User: How does this nanobody sit on its target, ribulose phosphate epimerase from Enterobacterales?

Target: MKLSGGCLCGFISFTAVNPSSSHSCSCDICQKHSGCQTAVWLEFHSDDVEWTGEGGVPSLFRSSASSSRAFCGRCGTSVGAIDDSPVIALLSGIFDHNEQALFSPQSHSFEDMKPEWWRKIMPDAAV

Starting design: EVQLVESGGGLVQAGGSLRLSCAASGFTFSDYYMGWYRQAPGKQRVVVASITILGSTSYPDSVKGRFTISRDNAKNTVYLQMNSLKPEDTAVYYCAKFDNEFPDSASHWGQGTQVTVSS

Co-folded model of the target and the binder:
């Protein structure tokens, strides 16, 4: 199954196959990266992601010794994280047709960092 | 080479406290999430505490409120303060370094330190 997505302005776009995992994370770094209290990621082997947009590969911010944060340099959309190992993690919200079951997180990290008010407005969303 | 050396384990009575330490070397400590895992006899190794590079922490319900992870980047050391210990906390405790900025798997851990909680 071939997945697709891209940034808000269309400068960065991609196709991807064979997601290796899906997870959500509410740690402080994921919150700052995404601007949301929970980020949902799909992980891929780097060979399984093809950058298809006019902008080619995304702009990168080196966030650690082993990983870079990927974003669109034209519109600012956060796209993902690209590890020095052959792993690319993409934010689920930028995929086309992201309502499919494969986007449902299979695991959750730092879930106890969700604010209490978040749980009150979405009491059944905690899965 | 990555080295993680745990210390501070031992025998303690139920209700007691222990503080574990983990000295890290062979990598840029401040760039990695760290954690503590434990493995009881015949059980799988499970995470009991995680800490981000910014110092935010996470715990499973079984230890939340009793265990506190912390890190000292200047000393390349991660700690686990364990309070109100129960016999079910008896396990080998491992310090862990994660593969990436997401705490979904450990890439390295040390030899472990035994914690035994008597009733």
């Amino acid at each position: 199954m071939k997945l697709s997505g891209g940034c808000l302005c269309g400068f960065i776009s991609f196709t991807a196959v064979n997601p290796s995992s899906s997870h959500s994370c509410s740690c402080d770094i994921c919150q700052k990266h995404s601007g949301c209290q929970t980020a949902v990621w799909l992980e891929f082997h780097s060979d399984d992601v093809e950058w298809t947009g006019e902008g080619g590969v995304p702009s990168l911010f080196r966030s650690s010794a082993s990983s870079s944060r990927a974003f669109c340099g034209r519109c600012g959309t956060s796209v993902g994280a690209i590890d020095d190992s052959p792993v690319i993690a993409l934010l689920s919200g930028i995929f086309d047709h992201n309502e499919q079951a494969l986007f449902s997180p299979q695991s959750h990290s730092f879930e106890d960092m969700k604010p209490e008010w978040w749980r009150k407005i979405m009491p059944d969303a905690a899965v | 080479e990555v080295q993680l050396v745990e210390s501070g384990g031992g025998l303690v009575q139920a209700g007691g406290s222990l503080r574990l330490s983990c000295a890290a070397s062979g990598f840029t400590f401040s760039d990695y999430y760290m954690g503590w895992y434990r493995q009881a006899p015949g059980k799988q190794r499970v995470v009991v505490a995680s800490i981000t590079i910014l110092g935010s922490t996470s715990y499973p319900d079984s230890v939340k409120g009793r265990f506190t992870i912390s890190r000292d980047n200047a000393k390349n050391t991660v700690y686990l303060q364990m309070n109100s210990l129960k016999p079910e906390d008896t396990a080998v405790y491992y310090c862990a370094k994660f593969d990436n900025e997401f705490p979904d798997s450990a890439s390295h851990w040390g030899q472990g330190t035994q914690v035994t909680v008597s009733s």

Expert: The structures and outcomes here are all computed, and none is measured. Numbering runs sequentially along each chain, without an antibody scheme.

The binder's Tyr33 and CDR2 cover a patch formed by target Cys27, Asp28, Ile29 and Phe110, with hydrogen bonds to Asp28 and Asp112. In CDR3, Phe102 lies against target His23, Trp41, Ala81 and Ala89, Glu101 forms a salt bridge with target Arg69, and Asp104 sits near the similarly charged target Glu43.

User: After S56V/F102L, how well does this binder bind?

Expert: Less well than before, the prediction suggests. Ser56 in CDR2 hydrogen-bonds to target Asp28, which valine's side chain cannot do, and leucine lacks the ring that Phe102 sets against target His23 and Trp41. The variant has no reliable pose, and either loss could be responsible.

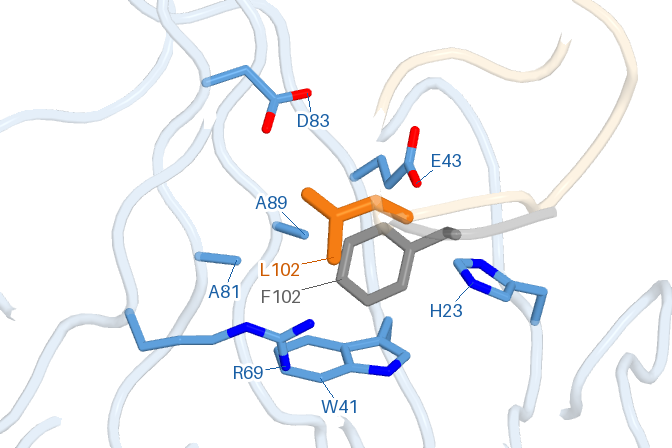
F102L near target His23, Trp41 and Ala89, with the old side chain gray, the new one orange and target residues blue. Here and below, any dashes link polar atoms that lie close in one sampled model; the text follows the consensus of the predictions, so the two can differ.

User: I'm deciding whether to order N100S. Does it bind better or worse than the starting design?

Expert: Neither; predicted binding is about the same. Asn100 in CDR3 only grazes target Asp83, and serine just brushes target Ser66 and Asp83. Neither polar side chain seems to contribute much in this pose, and Asn100 stays.

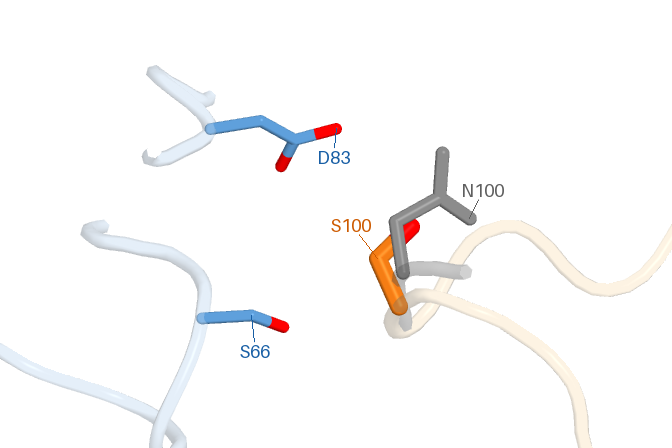
N100S beside target Ser66 and Asp83.

User: Following S58R/D104Y, how does the binder compare?

Expert: It is predicted to bind worse. Ser58 in CDR2 rests against target Phe110 and hydrogen-bonds to Asp112, a spot where arginine may be too long. Tyrosine removes the negative charge near target Glu43 but adds bulk. With no dependable pose for the pair, their effects remain unclear.

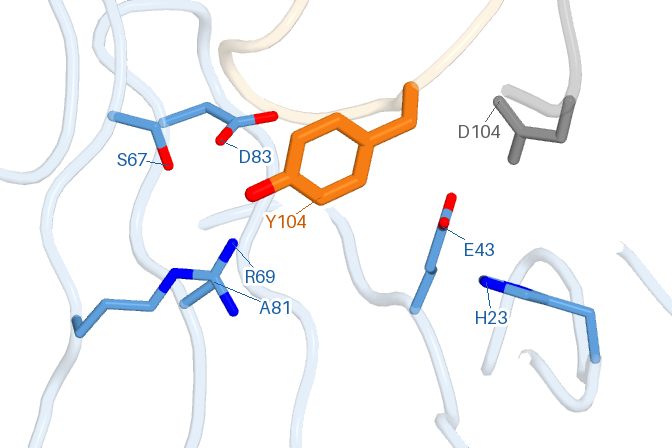
D104Y near target His23, Glu43 and Arg69.

User: Should I expect S58N/D104G to leave binding intact, or change it?

Expert: Expect a change for the worse. Glycine also removes the charge near target Glu43, this time without bulk, yet the binder again cannot be placed reliably. Both trials replace Ser58, which casts suspicion on losing its fit against target Phe110 and Asp112, though neither isolates that.

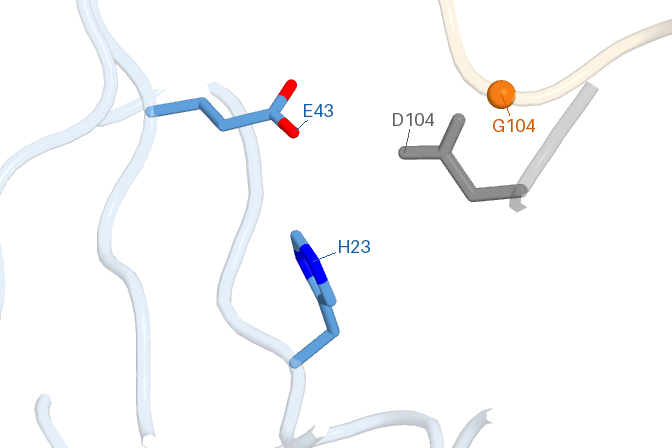
D104G beside target His23 and Glu43.

User: Is Y59W/E101Q a tighter or a looser binder than the start?

Expert: Looser, as modelled, with no clear pose. Tyr59 in CDR2 bonds to target Asp112 through its backbone, which tryptophan could in principle preserve. Glu101 hydrogen-bonds to target Ser63 and Ser64 and pairs with Arg69. Neutral glutamine cannot make that salt bridge, a plausible cost, although the larger ring may also matter.

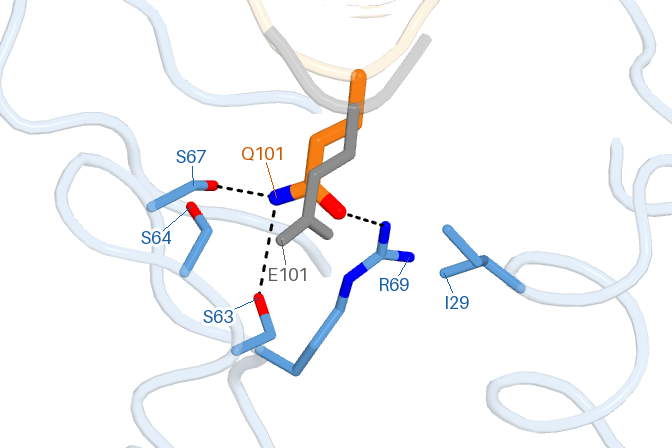
E101Q near target Ser63, Ser64 and Arg69.

User: What does Y33F/T52S do to complex formation?

Expert: Complex formation is predicted to be disfavoured. Tyr33 in CDR1 lies against target Cys27, Ile29 and Phe110, while Thr52 in CDR2 touches Cys27 and Phe110 and hydrogen-bonds to Asp28. Removing a hydroxyl from one and a methyl from the other may loosen this shared patch, but no trustworthy pose shows how.

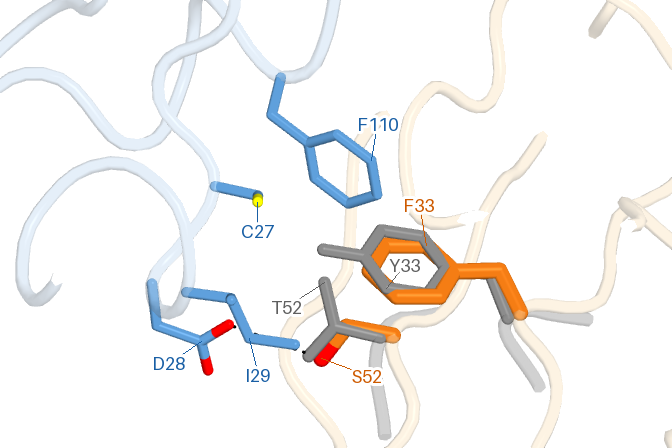
Y33F/T52S beside target Cys27, Asp28, Ile29 and Phe110.

User: How well does it bind after D31I?

Expert: Probably less well, going by the prediction. Asp31 in CDR1 touches target Ala65 and hydrogen-bonds to its backbone. Isoleucine is branched and nonpolar, and may suit such a close approach to the backbone poorly. Its own placement is uncertain.

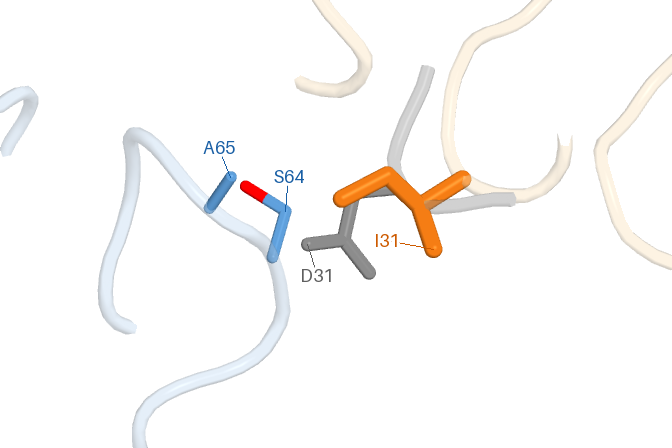
D31I beside target Ser64 and Ala65.

User: If I order S58I, do I get better or worse binding?

Expert: Worse; predicted binding drops and the pose becomes unreliable. Isoleucine could in principle lie against target Phe110, but it has no hydroxyl for Asp112. Together with the arginine and asparagine trials, this lone replacement suggests that binder position 58 needs a very small hydrogen-bond donor.

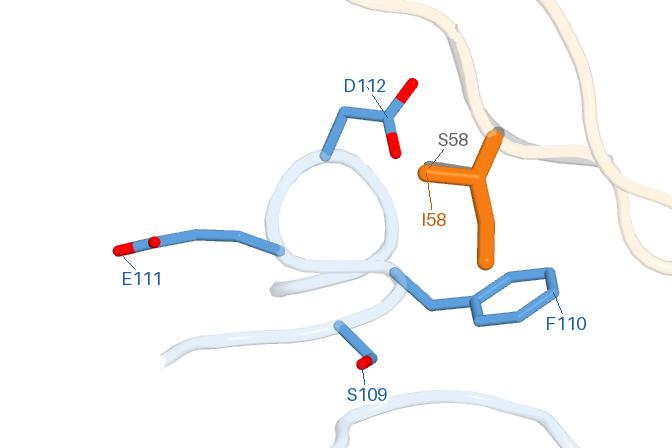
S58I near target Phe110 and Asp112.

User: Following T57M, how does binding compare with the start?

Expert: It is predicted to be comparable. Thr57 in CDR2 only skims target Phe110, Asp112 and Met113, and methionine stays just as peripheral to the last two. That probably explains the tolerance. The starting sequence remains the best design so far.

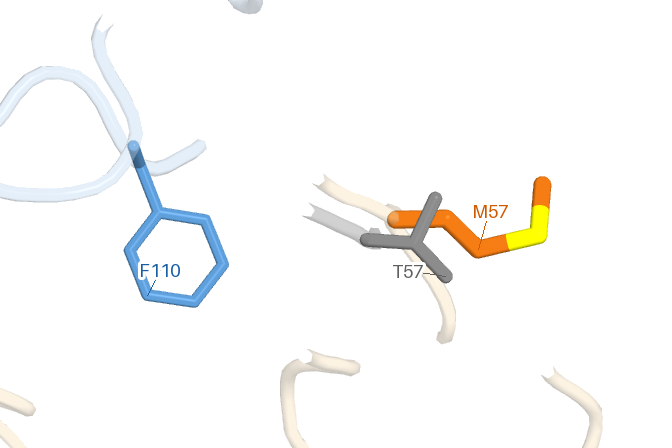
T57M beside target Phe110.

User: Should I expect S56G to leave binding intact?

Expert: Expect a large change for the better, making this the best design so far. Ser56 touches target Asp28 and Met113 and hydrogen-bonds to Asp28, whereas glycine bonds to Asp28 through its backbone. Binder Thr52 now also lies against target Asp28, Leu54 reaches target Lys32, and the backbone of Asp99 bonds to target Ser66, while Phe102 loses target Cys30.

Glycine's small size and backbone freedom may let CDR2 settle more closely, which the earlier valine would be unlikely to allow. Gly56 is carried forward.

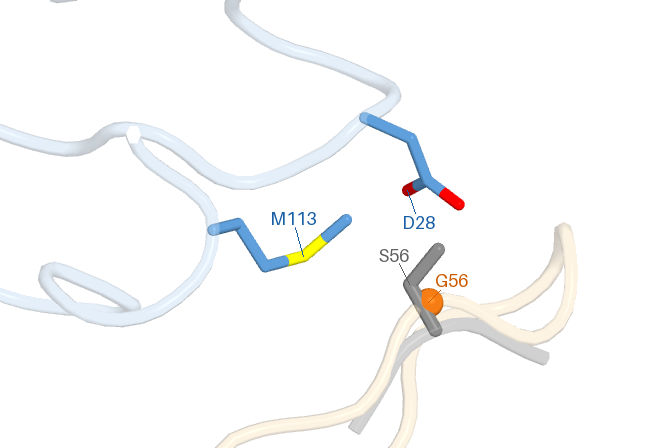
S56G beside target Asp28 and Met113.

User: Relative to that design, is T52G tighter or looser?

Expert: Far looser in the prediction, with no settled pose. Thr52 nestles against target Cys27, Asp28 and Phe110 and hydrogen-bonds to Asp28. Glycine removes both the packing surface and the hydroxyl, so this side chain appears to be an anchor.

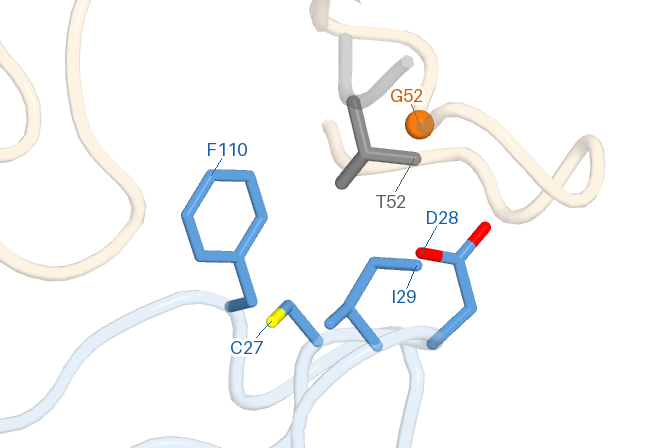
T52G near target Cys27, Asp28, Ile29 and Phe110.

User: What is the outlook for complex formation with D31G/D104R?

Expert: It is predicted to be favoured, and both replacements are kept. In the Gly56 design, Asp31 only brushes target Ser64 and Ala65, while Gly31 makes a backbone-to-backbone hydrogen bond with Ala65. Asp104 hardly reaches target Ser107 and Ser109, while arginine hydrogen-bonds to Ser109 and lies against Phe110. Binder Ile53 and Glu101 gain contact with target Ser64 and Ser67 respectively, and Pro103 leaves target Ser109.

Glycine may allow an approach that isoleucine hinders, and arginine offers reach, but the credit cannot be divided.

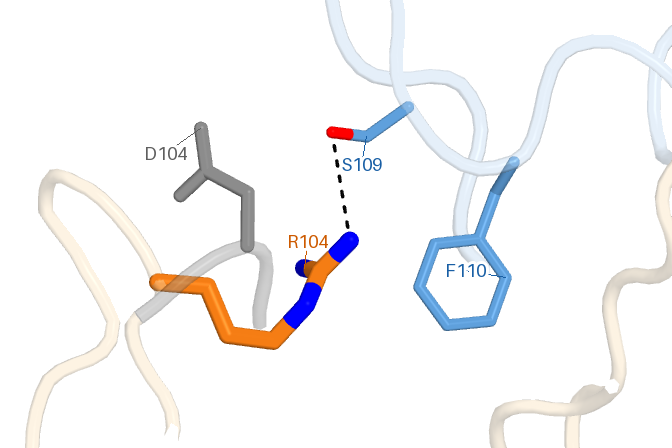
D104R beside target Ser109 and Phe110.

User: After adding Y33F/D99E, how well does it bind?

Expert: Better than before, by the prediction, so both join the best design so far. Phe33 keeps target Ile29 and Phe110 but loses Cys27. In CDR3, Glu99 only grazes target Ser66, giving up Asp99's backbone bond. The visible gain is next door, where binder Asn100 now touches and hydrogen-bonds to target Asp83, perhaps through a shift in the loop.

Y33F also appears in the unfavourable pairing with T52S. That points toward T52S as the earlier problem, though the surrounding sequence differs.

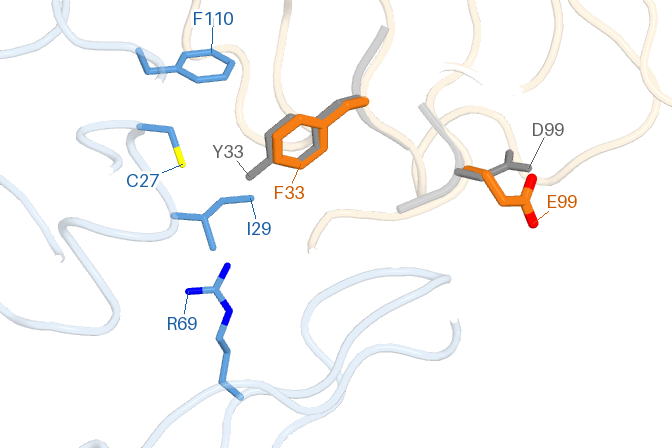
Y33F/D99E with target Cys27, Ile29, Arg69 and Phe110.

User: I'm considering ordering S50A/T57I. Does it bind better or worse than the best design so far?

Expert: Worse; computed binding drops. In CDR2, alanine touches target Phe110 as Ser50 does, and isoleucine stays marginal like Thr57. Elsewhere, binder Thr52 loses target Cys27 as Phe33 gains it, Asn100 loses target Ser85, and Glu101 trades its backbone bond to target Asp83 for bonds to Ser63 and the Ser64 backbone. These mixed shifts do not clearly explain the decline.

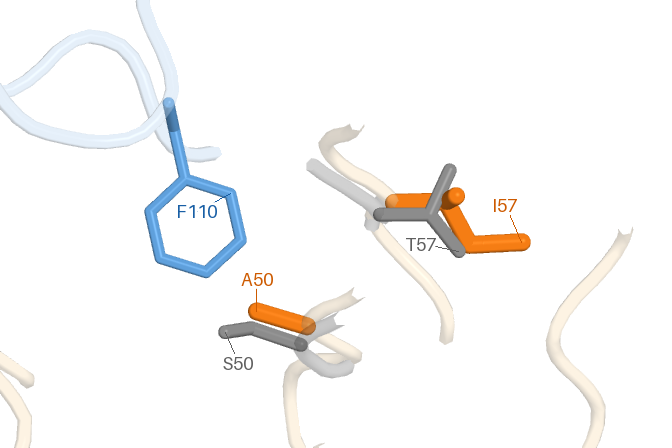
S50A/T57I beside target Phe110.

User: Following S58K/F102K, how does the binder compare?

Expert: It is predicted to bind far worse, with no credible pose. In the best design so far, Phe102 fills a pocket whose lining includes target His23, Trp41, Ala81, Val87 and Ala89. Lysine would put a charge among largely nonpolar neighbours, while the other lysine removes Ser58's compact bond to target Asp112. Both could hurt.

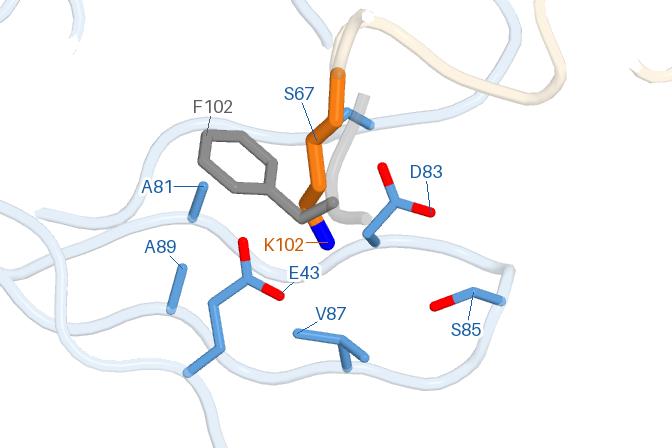
F102K near target Glu43, Ala81, Asp83, Val87 and Ala89.

User: Should L54W/E101L leave binding intact, or change it?

Expert: It is expected to change it for the worse. Tryptophan in CDR2 touches the same target residues as Leu54: Asp28, Ile29 and Lys32. Leu101 rests on target Ala81 and Asp83, giving up glutamate's salt bridge to Arg69 and hydrogen bond to Ser64. Binder Gly31 and Tyr32 also lose target Ala65, though Thr28 gains it. As with E101Q, the lost charge is a likely cause, but neither trial tests it alone.

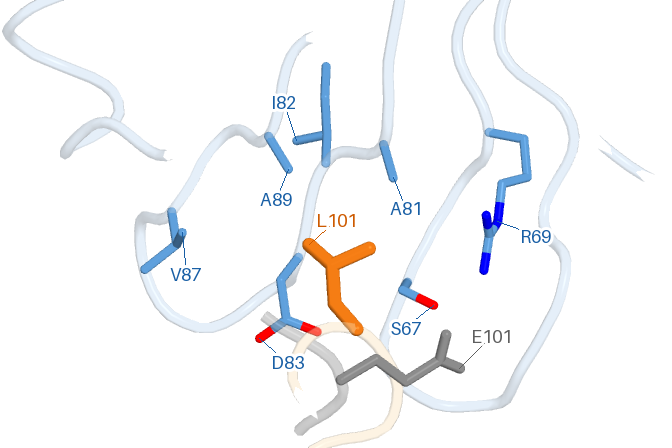
E101L near target Arg69, Ala81 and Asp83.

User: Is R104E tighter or looser than the best design so far?

Expert: Far looser, as predicted. Arg104 lies against target Phe110, whereas glutamate finds no lasting contact. Binder Asn100 also loses its packing against target Asp83 and Ser85, and Glu101 its bond to target Ser64, despite some gains elsewhere. A negative charge here may unsettle CDR3, consistent with the improvement when Asp104 gives way to arginine alongside D31G.

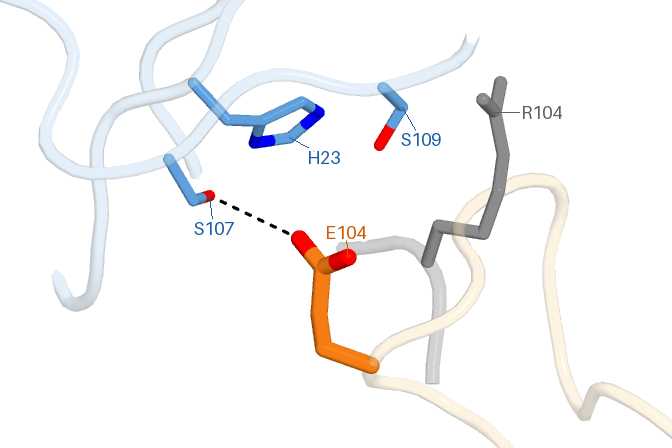
R104E near target His23, Ser107 and Ser109.

User: Which design is best overall, and what does this target want?

Expert: The best carries D31G/Y33F/S56G/D99E/D104R and is predicted to bind far better than the start, with a confidently modelled interface.

Final design: EVQLVESGGGLVQAGGSLRLSCAASGFTFSGYFMGWYRQAPGKQRVVVASITILGGTSYPDSVKGRFTISRDNAKNTVYLQMNSLKPEDTAVYYCAKFENEFPRSASHWGQGTQVTVSS

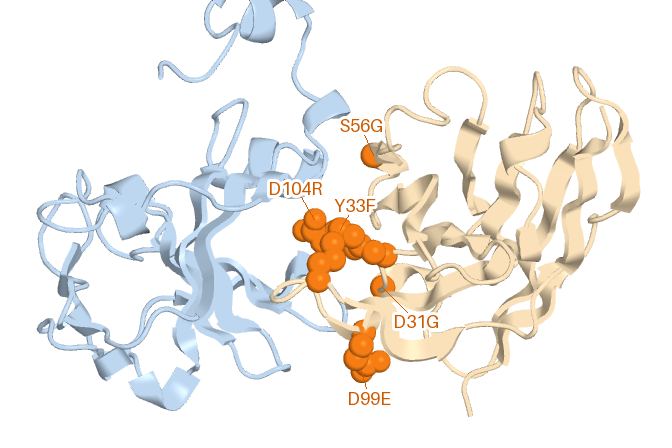
The whole final complex, with the target pale blue, the binder pale orange and side chains that differ from the start as orange spheres.

The predictions favour a close fit around target Asp28, Ile29, Phe110 and Asp112. The binder supplies an aromatic ring at 33, threonine at 52 and serine at 58 for packing and short hydrogen bonds, and glycine at 56, the clearest single gain. Glycine at 31 appears to suit the backbone contact with target Ala65.

In CDR3, they favour glutamate at 101 facing target Arg69, phenylalanine at 102 in the pocket by target Trp41, and arginine at 104 against target Phe110, with Asn100 bonding to target Asp83. The support for binder Gly31, Phe33, Glu99, Glu101 and Phe102 comes from paired replacements, so it is less direct.

They argue against larger side chains at 58, isoleucine at 31, stripping Thr52, neutralising Glu101, losing the ring at 102 and placing an acidic residue at 104.